The binder covered a surface built mostly from strands on a bacterial PPC domain-containing protein, together with a short loop and one helical residue. This surface mixed aromatic side chains with charged and polar ones. The binder was an antibody Fv, with a heavy chain (HC) and a light chain (LC).

Target sequence: MLNYEFKKIKDTYILRLNKGAEIIQSIKDFCNENNIKTGTVQGIGAVNSATFGFFNPENKKYQERTFSDPREITSLLGNITTKNGEIYLHLHMNTSGADYNTIGGHLISATISLTGEIFITQIDTAIERFHDENTGLNLFKF

Starting design: VH: EVKLEESGGGLVQPGGSMKLSCVASGFNMDYFNINWVRQSPEKGLEWVAEIINFDGRIVTYYAESVKGRFTISSDKSKRSVYLQMNNLRAEDTGIYFCSLRREGVTYWGQGTLVTVSS VL: QAVVTQESALTTSPGETVTLTCRSSTGAVRGNYYLNWVQEKPDHLFTGLIGGTSIRAPGVPARFSGSLIGDKAALTITGAQTDDEAIYFCALWIGKAWVFGGGTKLTVL

Numbering runs sequentially along each chain rather than by an antibody convention, and residues without HC or LC belong to the target. All structures and outcomes were computed, and none was checked by experiment. Each mutant was compared with the working design, the best found up to that point.

## HC D55Y

HC D55Y was strongly disfavored by the calculation. In CDR-H2, HC Asp55 had rested against Tyr88 and hydrogen-bonded to it, while its backbone bonded to Tyr88 and Asn138. The mutant could not be placed reliably on the target, suggesting that an aromatic ring suited this polar site poorly.

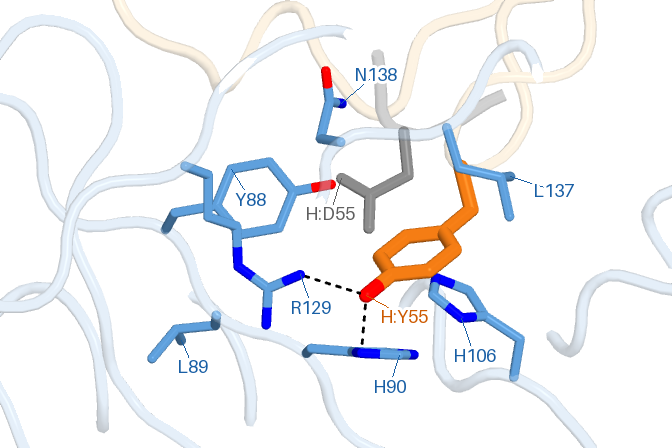
HC D55Y near Tyr88 and Asn138, with the old side chain in gray, the new one in orange and target residues in blue. These views use one predicted model apiece and draw its polar contacts as dashes; only those that persist from model to model count as bonds in the text.

## HC R57S

Predicted affinity was higher with HC R57S. The arginine had lain against Phe55, Gly136 and Leu137 and bonded to the Gly136 backbone. Serine instead hydrogen-bonded to the backbone and side chain of Asn138. These short-range bonds may have outweighed the lost packing, including some by HC Phe54 and HC Val59. The mutant became the working design.

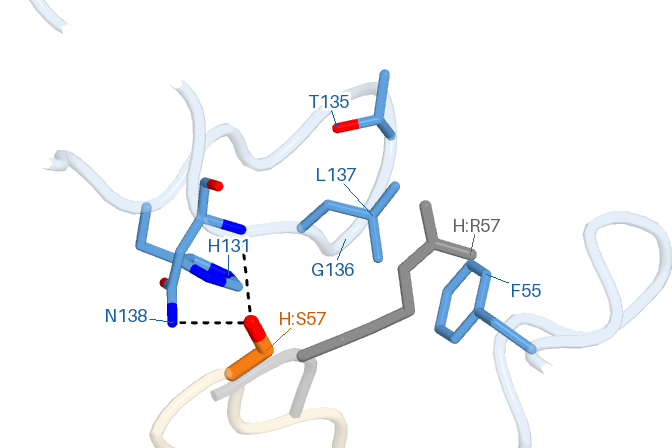
HC R57S beside Phe55, Gly136, Leu137 and Asn138.

## HC Y31S/E103A

HC Y31S/E103A scored far below the working design. HC Tyr31, in CDR-H1, had contacted His106 and Ile108 and hydrogen-bonded to His106 and, through its backbone, Tyr62. HC Glu103, in CDR-H3, had bonded to Thr66 while lying near the like charge of Glu64. No dependable binding arrangement emerged, and this mutant could not separate the two replacements.

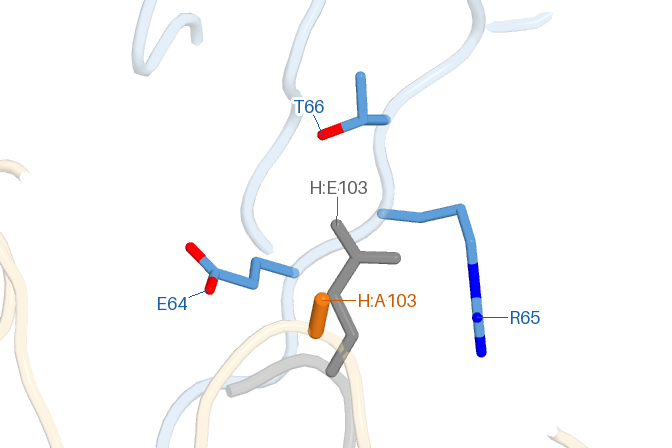
HC E103A near Glu64, Arg65 and Thr66, with the mutant overlaid on the earlier design's pose.

## HC Y31F/D55M

HC Y31F/D55M was expected to be a much weaker binder. HC Phe31, lacking the hydroxyl, touched Tyr62 and Ile108 but lost His106 and the backbone bond to Tyr62. HC Met55 kept the Tyr88 packing and the backbone bond to Asn138, but not that to Tyr88. Lost hydrogen bonding at either position could have been responsible.

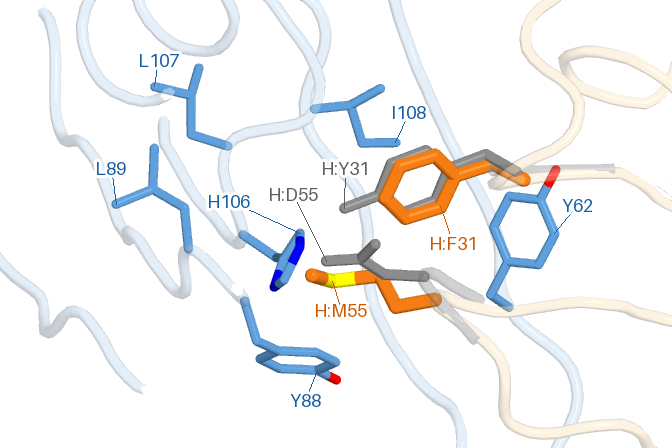
HC Y31F/D55M among Tyr62, Tyr88, His106 and Ile108.

## HC G56S/S57I

The calculation heavily disfavored HC G56S/S57I and left its placement uncertain. The HC Gly56 backbone had bonded to Lys83, and HC Ser57 to Asn138. Isoleucine has no hydroxyl to maintain the latter bonds, although the change from glycine may also have affected the loop's shape.

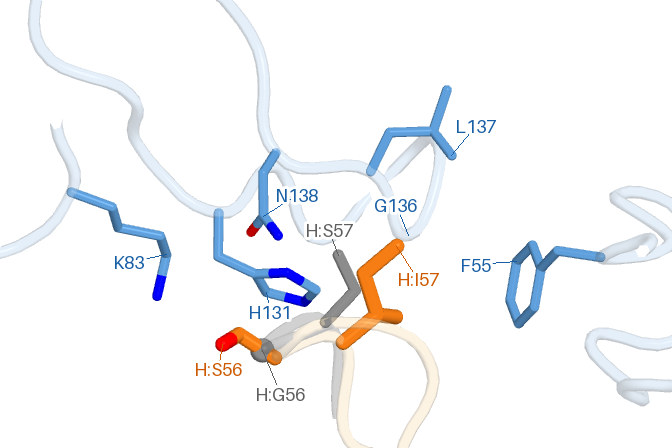
HC G56S/S57I near Lys83, His131 and Asn138.

## HC Y31S

HC Y31S alone was predicted to be very harmful, and its position on the target was unresolved. Serine retains a hydroxyl but probably could neither reach His106 nor cover Ile108 as the ring had. This replacement was enough to account for the earlier HC Y31S/E103A result, leaving the effect of HC E103A unknown.

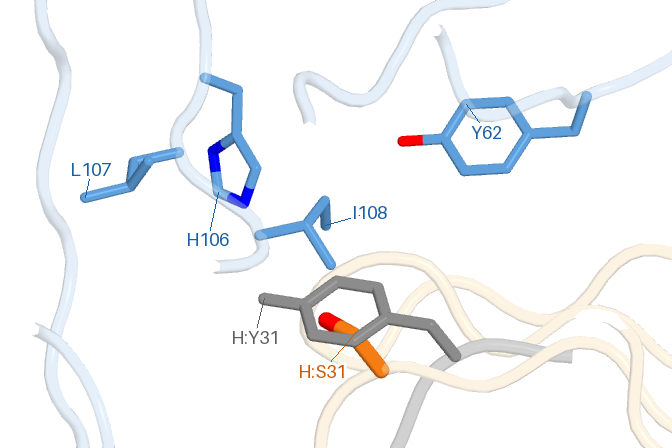
HC Y31S opposite Tyr62, His106 and Ile108.

## HC Y31M with LC Y33N

With HC Y31M and LC Y33N, predicted affinity was far lower and no reliable complex was obtained. Methionine offered nonpolar bulk but no equivalent of the tyrosine's bond to His106. LC Tyr33, in CDR-L1, had lain against Gln63 and bonded to the Glu64 backbone. Losing either ring could have mattered.

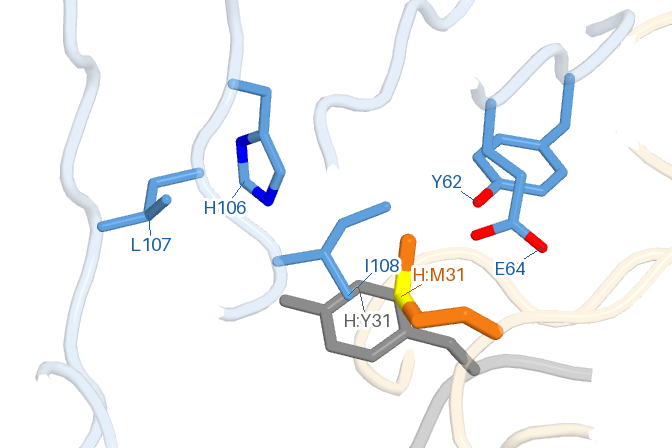
HC Y31M near Tyr62, His106 and Ile108.

## HC G56W/R102K

HC G56W/R102K fell far below the working design in the calculation, without a trustworthy pose. HC Arg102 had by now only grazed Glu64, and lysine preserved its charge. A rigid indole at HC Gly56, whose backbone had bonded to Lys83, seemed the likelier cause, though it was not tested alone.

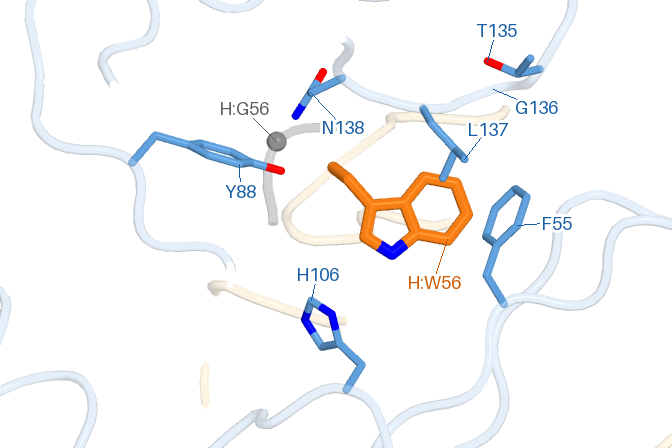
HC G56W near Tyr88, Leu137 and Asn138, with the mutant overlaid on the earlier design's pose.

## HC S57H with LC Y33T

Combining HC S57H with LC Y33T was predicted to be markedly harmful. HC His57 gave up Asn138 for Phe55 and Gly136, resembling the original arginine, and neighboring packing returned. LC Thr33 made no lasting contact, and the backbone bonds from HC Tyr31 and HC Phe32 to Tyr62 disappeared. The cost could not be assigned to one chain.

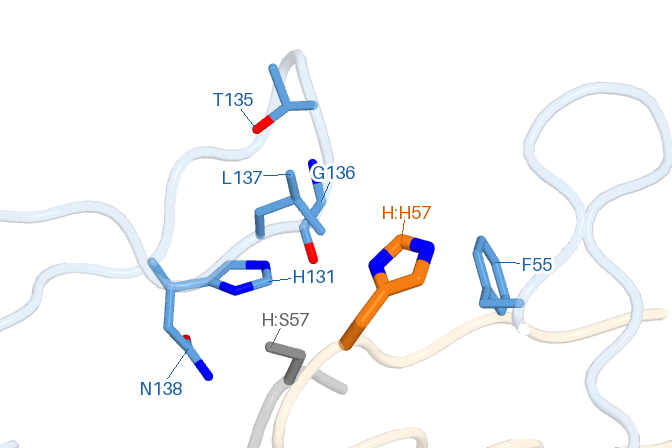
HC S57H beside Phe55, Gly136 and Asn138.

## HC I52V/R102K

HC I52V/R102K scored above the working design and replaced it. HC Val52 retained isoleucine's contacts with Lys61 and Tyr62. HC Lys102 formed a salt bridge with Glu64, which the arginine had only brushed, and the HC Glu103 backbone gained a bond to the same residue. Better engagement of Glu64 was a plausible explanation, but neither replacement was isolated.

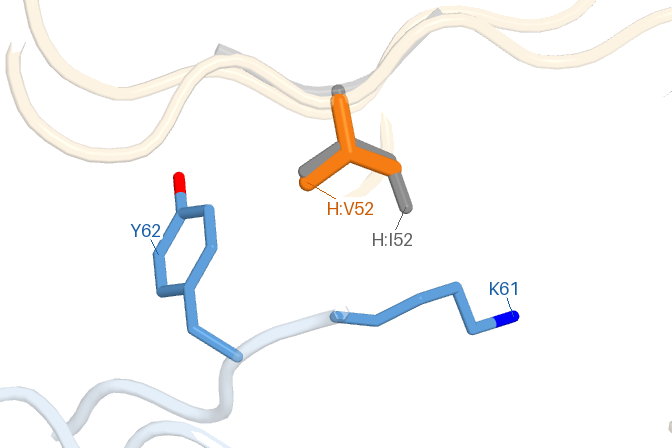
HC I52V against Lys61 and Tyr62.

## HC S57E

Predicted affinity dropped sharply with HC S57E, and the binder could not be positioned with confidence. The serine had touched Leu137 and bonded to Asn138. A longer, negatively charged side chain probably could not reproduce that geometry and may have been costly to shield from water.

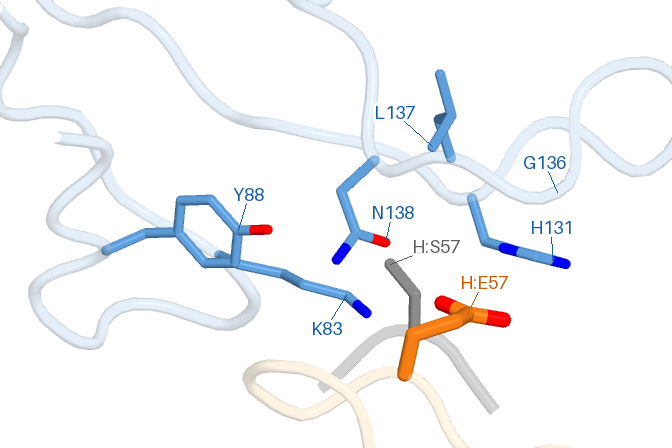
HC S57E near His131, Leu137 and Asn138.

## HC Y31I/F32I

HC Y31I/F32I was expected to bind much more weakly. HC Ile31 touched Glu64 and Ile108 but not His106, HC Ile32 had no persistent contact, and both backbone bonds to Tyr62 vanished. CDR-H2 also lost contacts with Phe55, Tyr62 and Tyr88, while LC Ile55 met Arg65. Exchanging the rings for branched side chains may thus have shifted the wider interface.

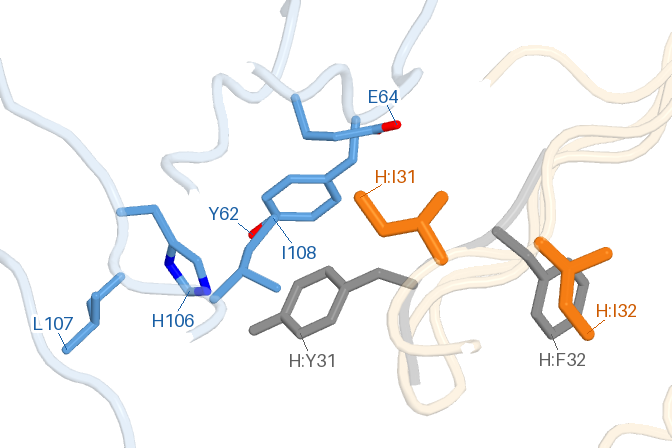
HC Y31I/F32I near Tyr62, Glu64, His106 and Ile108.

## HC G56R/I58L

HC G56R/I58L was favored by the calculation and became the working design. HC Arg56 kept glycine's backbone bond to Lys83, added bonds to the Lys83 and Ile87 backbones, and formed a salt bridge with Glu86. HC Leu58, like isoleucine, only skimmed His131. HC Tyr31 gained packing with Tyr62, and HC Ser57 a bond to His131. The contacts pointed to the flexible, positively charged arginine, although its contribution was not isolated.

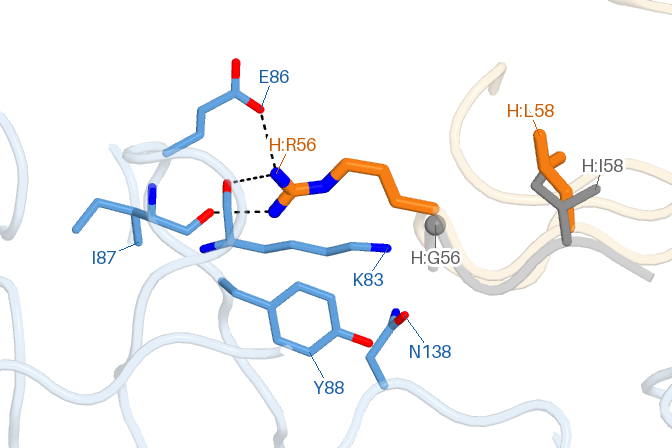
HC G56R/I58L near Lys83, Glu86 and Ile87.

## LC R30Y

LC R30Y was predicted to be harmful. LC Arg30, in CDR-L1, had formed a salt bridge with Glu58 in the target's loop, whereas tyrosine found no steady partner. LC Tyr34 switched its hydrogen bond from Glu58 to Asn59, and HC Glu50 lost packing with Lys61. Removing the charge pair probably loosened this edge.

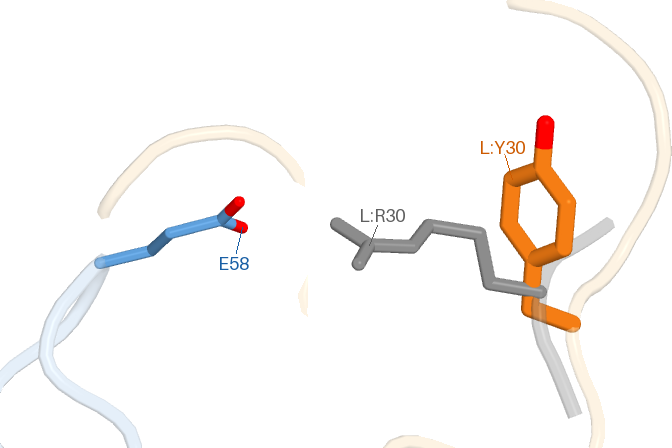
LC R30Y opposite Glu58.

## LC R30T/Y33N

LC R30T/Y33N scored well below the working design, by a large margin. Neither new side chain held a contact, so the Glu58 salt bridge and Gln63 packing were both lost. LC Tyr34 again moved to Asn59, and HC Glu50 and HC Tyr61 lost packing with Lys61. The larger penalty than for LC R30Y suggested a role for LC Tyr33, though the residue at LC position 30 also differed.

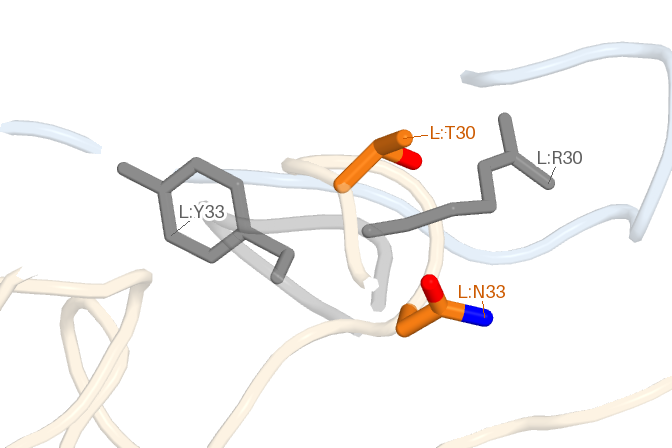
LC R30T/Y33N with the old binder overlaid on the new pose and no target residue close enough to be drawn.

## The resulting design

The best design carried HC I52V/G56R/R57S/I58L/R102K. It scored far above the starting design, and its interface was modelled with confidence.

Final design: VH: EVKLEESGGGLVQPGGSMKLSCVASGFNMDYFNINWVRQSPEKGLEWVAEIVNFDRSLVTYYAESVKGRFTISSDKSKRSVYLQMNNLRAEDTGIYFCSLRKEGVTYWGQGTLVTVSS VL: QAVVTQESALTTSPGETVTLTCRSSTGAVRGNYYLNWVQEKPDHLFTGLIGGTSIRAPGVPARFSGSLIGDKAALTITGAQTDDEAIYFCALWIGKAWVFGGGTKLTVL

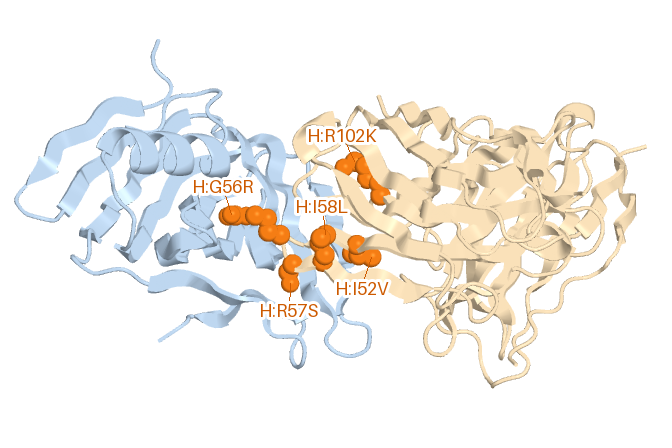
The whole final complex, with the target in pale blue, the binder in pale orange and side chains differing from the start as orange spheres.

The predictions favored an aromatic center: HC Tyr31 against Tyr62, His106 and Ile108, with its hydrogen bond to His106. HC Phe54, never varied, lay against Phe55, Tyr62, His106 and Leu137. In CDR-H2 they favored aspartate at HC 55 beside Tyr88 and Asn138, and a small hydroxyl at HC 57, finally bonded to His131 and the Gly136 backbone. Arginine at HC 56, facing Glu86, and valine at HC 52, against Lys61 and Tyr62, each came in a favored pair. So did HC Lys102, although its salt bridge was absent from the final model.

Charge pairing also joined LC Arg30 to Glu58 and, at untested positions, HC Asp30 to Lys28 and HC Glu50 to Lys61. The calculations argued most directly against serine at HC 31, tyrosine at HC 55, glutamate at HC 57 and tyrosine at LC 30. On the less certain evidence of combined replacements, they also favored keeping HC Phe32 and LC Tyr33 and avoiding tryptophan at HC 56.